Mutations in a nanobody modelled against a polymerase beta nucleotidyltransferase domain-containing protein

Target, a polymerase beta nucleotidyltransferase domain-containing protein: MELEKLPKSIQDELNIAKEIILTAGAKEIYIFGSIARGDYSDNSDIDLAIIGLEKSKFFHVYGELLEKLRHDIDVIGLDYDNEFSTELKKSGTLIRVA

Starting binder, a nanobody (VHH): QVQLVESGGGLVQPGRSLRLSCAASGYTGRLHLMAWYRQAPGKQRELVASILLSGYTVYADSVKGRFTISRDNGKNTVYLQMNSLKPEDTAVYYCNVYFLDYWGQGTQVTVSS

Modelled complex:
Amino acid sequence: MELEKLPKSIQDELNIAKEIILTAGAKEIYIFGSIARGDYSDNSDIDLAIIGLEKSKFFHVYGELLEKLRHDIDVIGLDYDNEFSTELKKSGTLIRVA
Amino acid sequence: QVQLVESGGGLVQPGRSLRLSCAASGYTGRLHLMAWYRQAPGKQRELVASILLSGYTVYADSVKGRFTISRDNGKNTVYLQMNSLKPEDTAVYYCNVYFLDYWGQGTQVTVSS
């Protein structure tokens, strides 16, 4: 719904990212940050949060995303043990996209 | 191997400011999430502030409005501007890169009259 209102370039990038991340074994994907708030431009970074990707695969997946996507991208694991993930969940800004 | 070097700590009076720096070396790309943690004697290490490559930030409640995290992606360096320092901010401050279970020596910040 709000995903359909995103620029086509961002929608295409999200589809590429979803395929890479899900193929690597992740179970859930969310967006956050400026895109999720509707406060974005065509060149905005894409901020993704994921559940279910094994930590041992994280850098391979992140590297593949950097290689294949045109936008700068951040990825964090919501189920990895750290306080950034905890505070992000509290923010209520996560929007599920897979 | 990534090396993280914290600097900028010191002894200051309450109400003063300090700026901490953390330089990362041994890595040729841009580092993902960078963060500052602190640990006072006898307490658990706690998150102070963190910043994504995109500039998205998260702060502990105890430092919101007083501390500002920033980064220079061209230098792989993260900063912590600490204003209005209080005695309860006394701790060893560590920087860390997300997902790397890797800690340096830290830099001591002491706030006392």

The site combined an acidic patch on the target (Asp45, Asp47, Asp72 and Asp74) with hydrophobic surface from Phe32, Ile76 and the helical residues Phe58, Phe59, Tyr62, Phe84 and Leu88. Glu83 and Glu87 lay beside Phe84. The nanobody met it mainly through CDR1 (positions 30, 32 and 33), CDR2 (52 to 58) and CDR3 (98 and 99). Numbering runs sequentially along each chain and follows no antibody scheme.

All structures and outcomes here are computed predictions, and none was checked by experiment. Each candidate carried binder mutations chosen by a script and was compared with the working design, the best sequence up to that point.

Should Leu33→Arg/Leu53→Ser be adopted, the model predicted, the target would be held more weakly. Leu33 had rested against the target's Phe84, and the backbone of Leu53 had hydrogen-bonded to its Asp74. The candidate could not be placed with confidence, so its new contacts were unknown and neither mutation could be singled out.

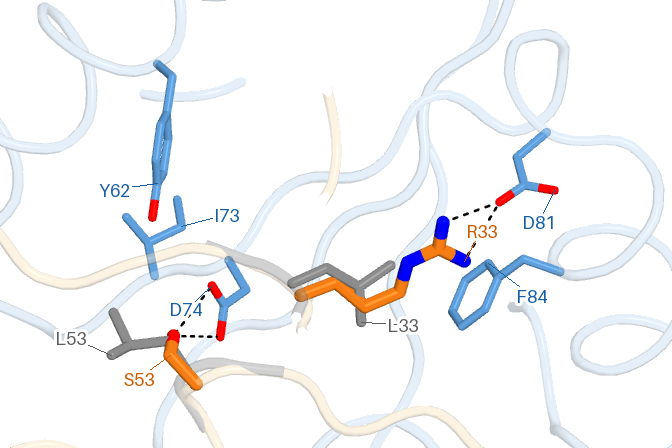
Leu33→Arg and Leu53→Ser near the target's Tyr62, Asp74 and Phe84, with old side chains in gray, new ones in orange and target residues in blue. The close-ups each come from a single predicted structure, whose polar contacts are dashed; the discussion ignores those that don't recur across predictions.

With Ser54→Val/Val58→Pro, predicted affinity fell, and no reliable complex emerged. Ser54 had hydrogen-bonded to the target's Asp47 and Asp74, while Val58 lay on its Phe84 and Glu87. Valine has no hydroxyl to offer those carboxylates, and proline could have distorted the backbone at the end of CDR2.

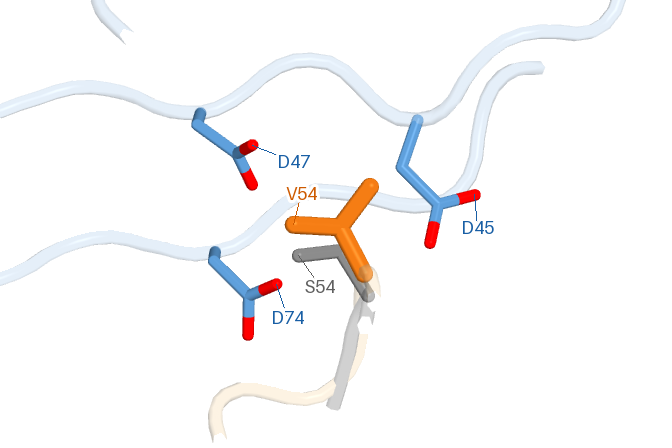
Ser54→Val, laid onto the earlier pose, with the target's Asp45, Asp47 and Asp74.

In the model, Ser50→Asp/Tyr98→Phe appeared to compromise binding and left the pose uncertain. Ser50 in CDR2 had only grazed the target's Phe84, and an aspartate there may have been repelled by the neighbouring Glu83. Phenylalanine kept the ring that had met the target's Phe58 and Ile76, but lacked the hydroxyl of Tyr98, which had hydrogen-bonded to the backbone of Gly77.

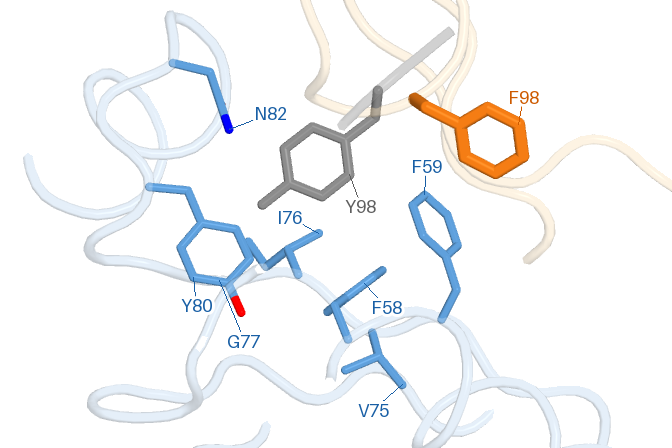
Tyr98→Phe with the target's Phe58, Ile76 and Gly77.

Adopting Tyr98→Gly/Phe99→Leu was expected to loosen the hold on the target. Both CDR3 rings disappeared, including that of Phe99, which had touched the target's Lys55, Phe58, Phe59 and Tyr80. No dependable arrangement was found, perhaps because so much packing was removed at once.

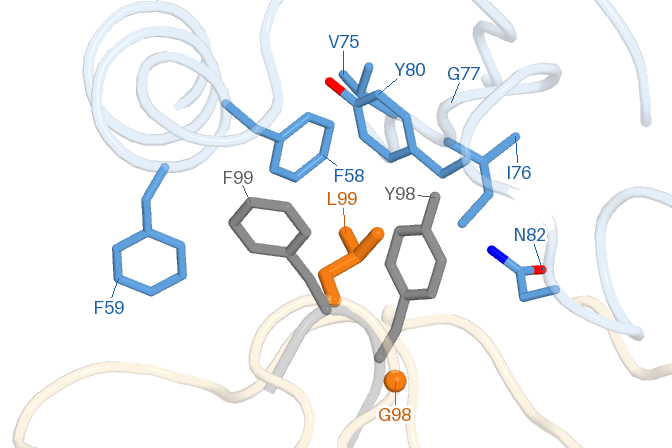
Tyr98→Gly and Phe99→Leu near the target's Phe58, Phe59 and Tyr80.

With His32→Val/Tyr56→Ile/Phe99→Trp, computed affinity dropped. His32 had met the target's Tyr62, Asp74 and Ile76 and hydrogen-bonded to the Val75 backbone, while Tyr56 had covered Phe32, Gly33, Phe84 and Leu88. Shorter, branched side chains may have filled those spaces poorly, but with all three loops altered and no trustworthy pose, the cause stayed open.

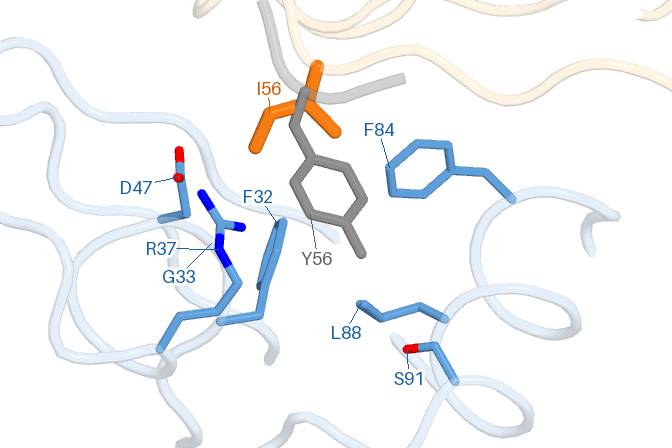
Tyr56→Ile with the target's Phe32, Gly33, Phe84 and Leu88.

Leu52→Ile/Tyr56→Phe appeared to weaken modelled binding, and the binder's position became doubtful. Leu52 had nestled among the target's Phe32, Asp74, Ile76 and Phe84. Both mutations were conservative, moving a branch point and removing a hydroxyl, and the old contacts offered no clear explanation.

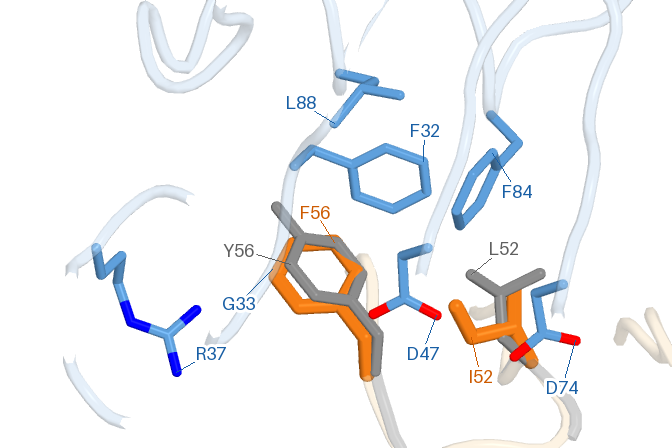
Leu52→Ile and Tyr56→Phe, laid onto the earlier pose, near the target's Phe32, Asp74 and Phe84.

Were Ser54→Gln/Tyr56→Trp adopted, the predicted grip on the target would be weaker. Both side chains grew, and the complex could not be modelled convincingly. Glutamine can donate hydrogen bonds, but it may have been too long for the spot that serine occupied against the target's Asp45, Asp47 and Asp74.

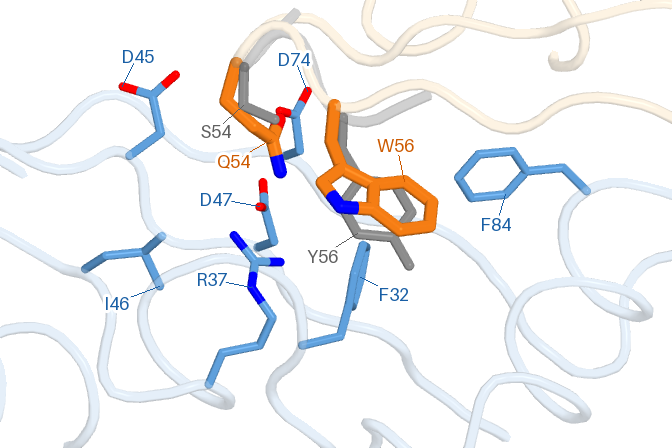
Ser54→Gln and Tyr56→Trp, laid onto the earlier pose, with the target's Phe32, Asp47, Asp74 and Phe84.

With Leu33→Arg/Ser54→Thr, predicted affinity rose, and this candidate became the working design. Arg33 still touched the target's Phe84 and added a salt bridge to Glu83. Thr54 kept serine's hydrogen bonds and, larger by a methyl group, extended its packing to the target's Asp72, Ile73 and Asp74. The pose also shifted: Ser50 gained a hydrogen bond to the target's Glu83 and His32 reached Phe58, while Tyr56 left Gly33 and Leu88 and Tyr98 left Ile76. Since Arg33 had fared worse alongside Ser53, its value seemed to depend on the surrounding residues.

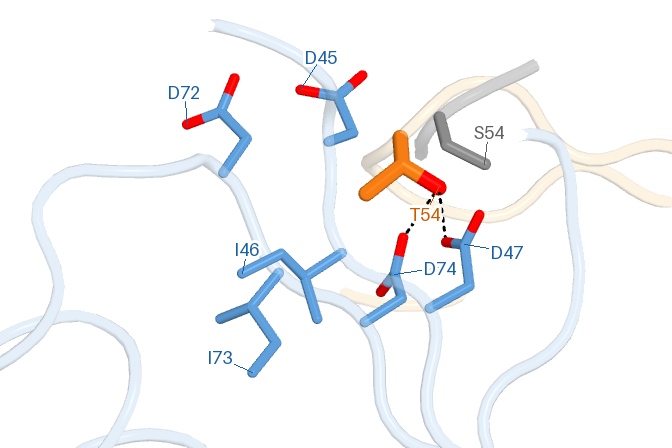
Ser54→Thr among the target's Asp45, Asp47, Asp72, Ile73 and Asp74.

By the calculation, Tyr56→Trp/Val58→Leu/Tyr98→Asp appeared roughly neutral and was not carried forward. Trp56 added the target's Ile76 and Glu87 to the contacts with Phe32 and Phe84, and Leu58 met the same residues as valine. Asp98 kept the target's Phe59 but gave up Phe58, and Thr54 lost its hydrogen bond to Asp47. Gains and losses may have cancelled.

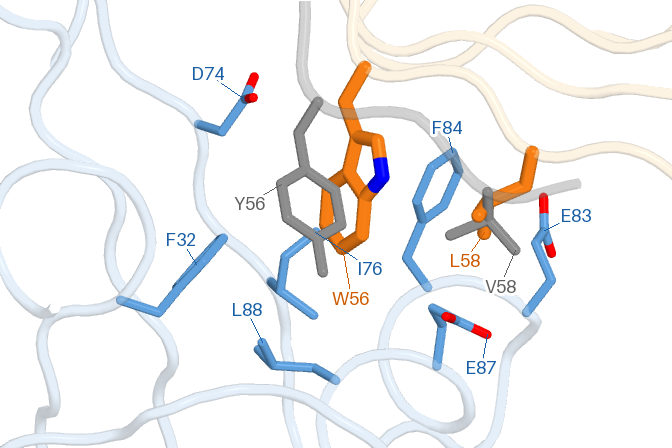
Tyr56→Trp and Val58→Leu with the target's Phe32, Ile76, Glu83, Phe84 and Glu87.

Should Tyr56→Lys/Val58→Pro be taken up, the target was expected to be held far more weakly. No credible pose remained. Lysine put a charge where a ring had lain against the target's Phe32 and Phe84, and proline again replaced the valine, now resting on Glu83, Phe84 and Glu87. Either could have upset the packing.

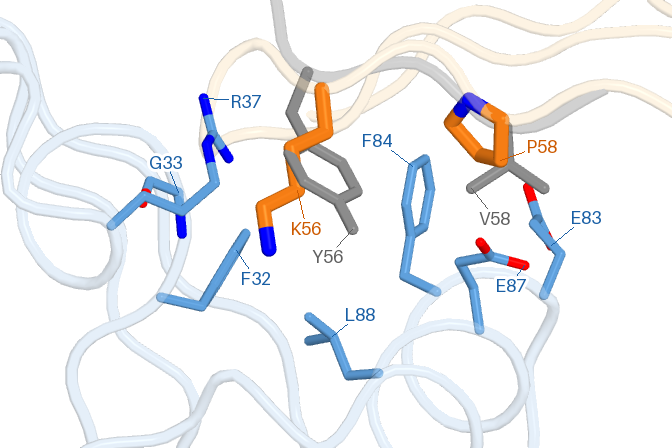
Tyr56→Lys and Val58→Pro, laid onto the earlier pose, near the target's Phe32, Phe84 and Glu87.

With Ser50→Asn/Tyr98→Phe, modelled affinity fell sharply and the placement was unreliable. Ser50 now sat against the target's Glu83 and Phe84, hydrogen-bonding to the former, and asparagine may not have fitted. Tyr98 was by then only packing on the target's Phe58 and Phe59, which phenylalanine should also manage, so position 50 was the likelier cause.

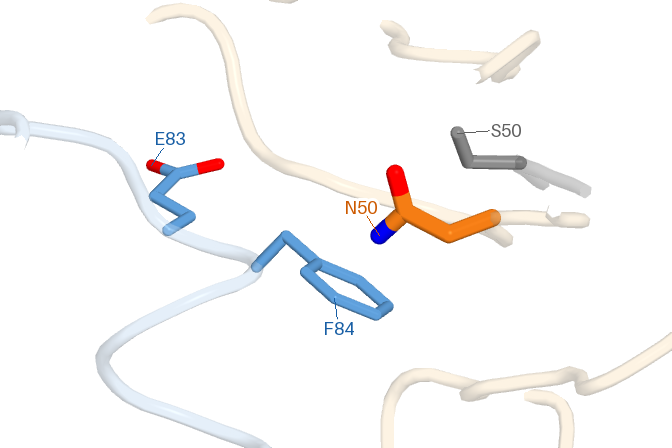
Ser50→Asn beside the target's Glu83 and Phe84.

Arg30→Leu/His32→Met/Ile51→Arg appeared to compromise predicted binding severely, with no settled complex. Leucine could not reproduce the salt bridge from Arg30 to the target's Asp72, and methionine lacked the polar ring of His32, which had bonded to the Val75 backbone. Ile51 scarcely reached the target, but this position usually faces the nanobody's core, where arginine would be disruptive. The effects could not be separated.

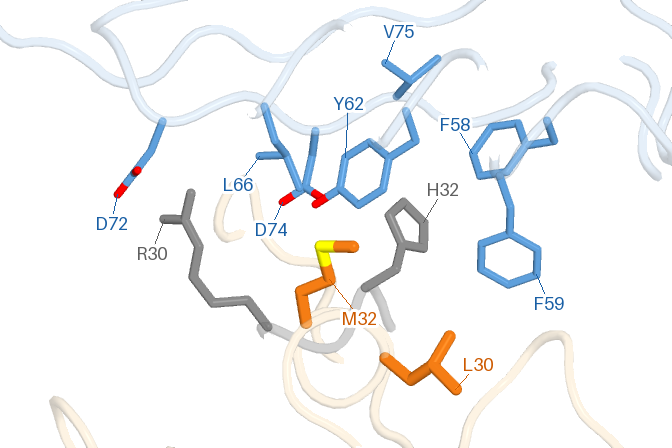
Arg30→Leu and His32→Met, laid onto the earlier pose, with the target's Tyr62, Asp72 and Val75.

Adopting Leu53→Ser/Tyr56→Trp/Phe99→Tyr was predicted to tighten the hold on the target, and all three mutations entered the working design. Where Leu53 had offered a backbone bond to the target's Asp74, Ser53 hydrogen-bonded to Tyr62. Trp56 spread beyond the target's Phe32 and Phe84 to Ile76, Glu87 and Leu88. Phe99, which in the shifted pose lay against the target's Asn82, Glu83 and Phe84, became a tyrosine that left Phe84 but hydrogen-bonded to the other two. These additions apparently outweighed the contacts lost from Arg33 to the target's Phe84, Leu52 to Ile76 and Thr54 to Asp47, though no mutation could be credited alone.

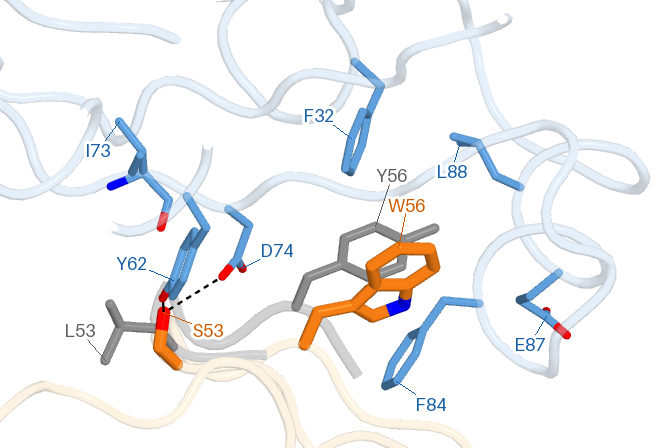
Leu53→Ser and Tyr56→Trp with the target's Phe32, Tyr62, Phe84, Glu87 and Leu88.

With His32→Leu/Tyr98→Asp, computed affinity increased, and the working design took on both. Leu32 gave up histidine's hydrogen bond to the target's Val75 backbone but kept Phe58 and Tyr62 and added Phe59 and Asp74. Asp98 touched only the target's Phe59, releasing Phe58. Leucine plausibly suited this aromatic cluster, perhaps helped by a smaller neighbour at 98. Valine and methionine at 32 had belonged to poorer candidates, so hydrophobicity was no guarantee.

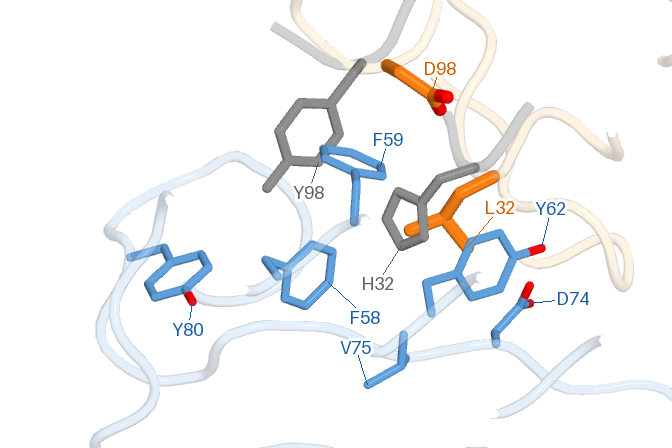
His32→Leu and Tyr98→Asp near the target's Phe58, Phe59, Tyr62 and Asp74.

In the prediction, Arg33→Val/Ile51→Met appeared to damage binding badly, and the binder could not be positioned reliably. Valine had neither the charge nor the reach for the salt bridge from Arg33 to the target's Glu83. Ile51 only brushed the target's Phe84, so any effect of methionine was probably indirect.

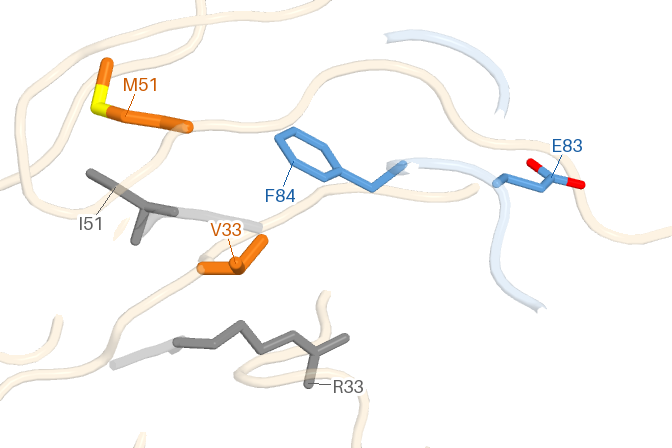
Arg33→Val and Ile51→Met with the target's Glu83 and Phe84.

Were Arg33→Asn/Gly55→Ser adopted, the modelled hold on the target would be much weaker. The pose was again in doubt, and the salt bridge to the target's Glu83 was again impossible. Gly55 made little contact with the target's Asp74, but glycine permits tight turns, and serine may have strained CDR2.

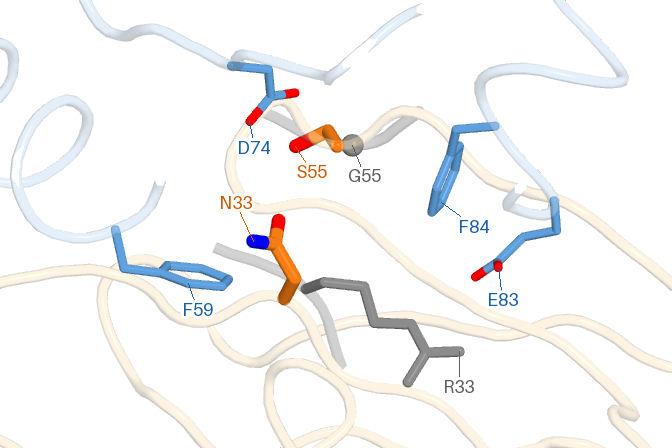
Arg33→Asn and Gly55→Ser, laid onto the earlier pose, with the target's Asp74, Glu83 and Phe84.

With Ser50→Ile/Ser53→Asn, predicted affinity dropped steeply, leaving no convincing structure. Isoleucine added bulk and removed the hydroxyl that had bonded to the target's Glu83. In the working design, Ser53 had come to hydrogen-bond to the target's Tyr62, Asp74 and Ile73 backbone, a network that asparagine may have been the wrong shape to keep.

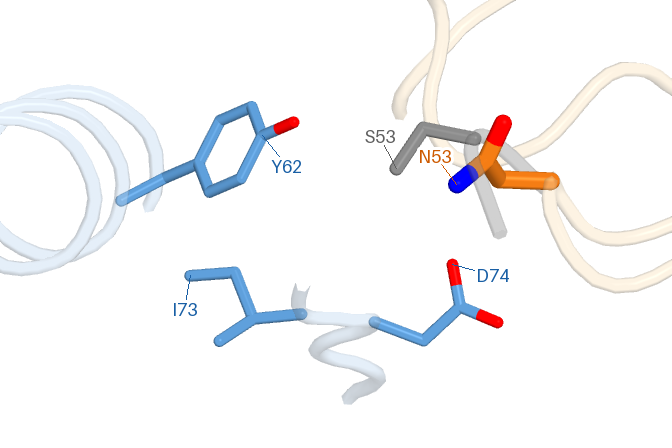
Ser53→Asn with the target's Tyr62, Ile73 and Asp74.

By the model, Arg30→Lys/Arg33→Lys/Leu52→Met appeared to reduce binding greatly. Lys33 kept the salt bridge to the target's Glu83, and Met52, like leucine, touched Asp74 and Phe84. Lys30, however, lost the salt bridge to the target's Asp72 and lay against Leu66. Leu32 also slipped off the target's Asp74, and Trp56 off Leu88. The broken bridge was a plausible cause, suggesting that positive charge alone was not enough at position 30.

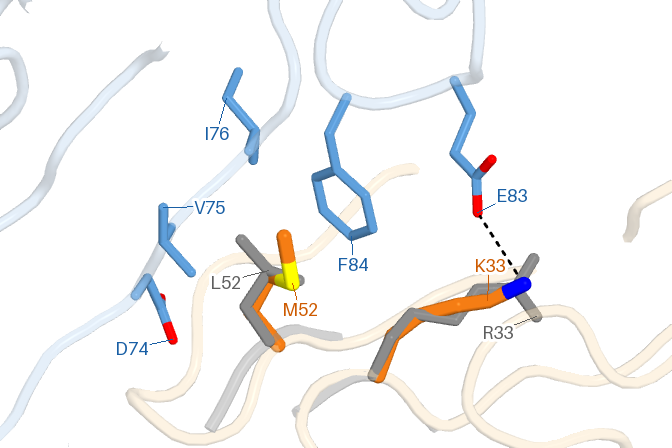
Arg33→Lys and Leu52→Met near the target's Asp74, Glu83 and Phe84.

The best design overall carried His32→Leu/Leu33→Arg/Leu53→Ser/Ser54→Thr/Tyr56→Trp/Tyr98→Asp/Phe99→Tyr. It was predicted to bind far better than the starting nanobody, and its interface was modelled with confidence.

Final sequence: QVQLVESGGGLVQPGRSLRLSCAASGYTGRLLRMAWYRQAPGKQRELVASILSTGWTVYADSVKGRFTISRDNGKNTVYLQMNSLKPEDTAVYYCNVDYLDYWGQGTQVTVSS

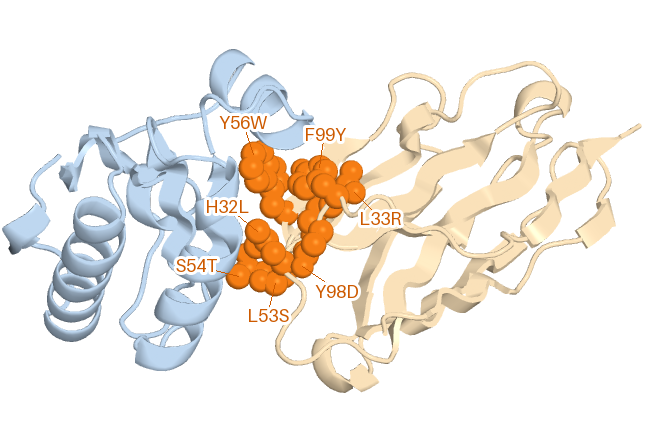
The final complex, with the target in pale blue, the binder in pale orange and side chains that differ from the start as orange spheres.

The predictions favored a binder that answered the target's acidic residues with well-placed charges and hydroxyls. Arginines at binder positions 30 and 33 formed salt bridges to the target's Asp72 and Glu83. Ser53 and Thr54 hydrogen-bonded around the target's Asp74, while Ser50 and Tyr99 bonded to Glu83. The aromatic patches were best served by hydrophobic side chains: Leu32 against the target's Phe58, Phe59 and Tyr62, and Leu52, Trp56 and Val58 around its Phe84. Position 98 did not need a ring once the pose had shifted.

The predictions disfavored candidates that replaced Arg30, put valine or asparagine at 33, enlarged Ser50, or placed valine or glutamine at 54. The same held for a non-aromatic residue at 56, proline at 58, and changes to Ile51, Leu52 or Gly55. Because mutations always came in groups, these warnings were inferences from combinations. Arg33, Ser53 and Trp56 each appeared in a poorer candidate before joining the best design, so what the predictions favored was the fit of these side chains together.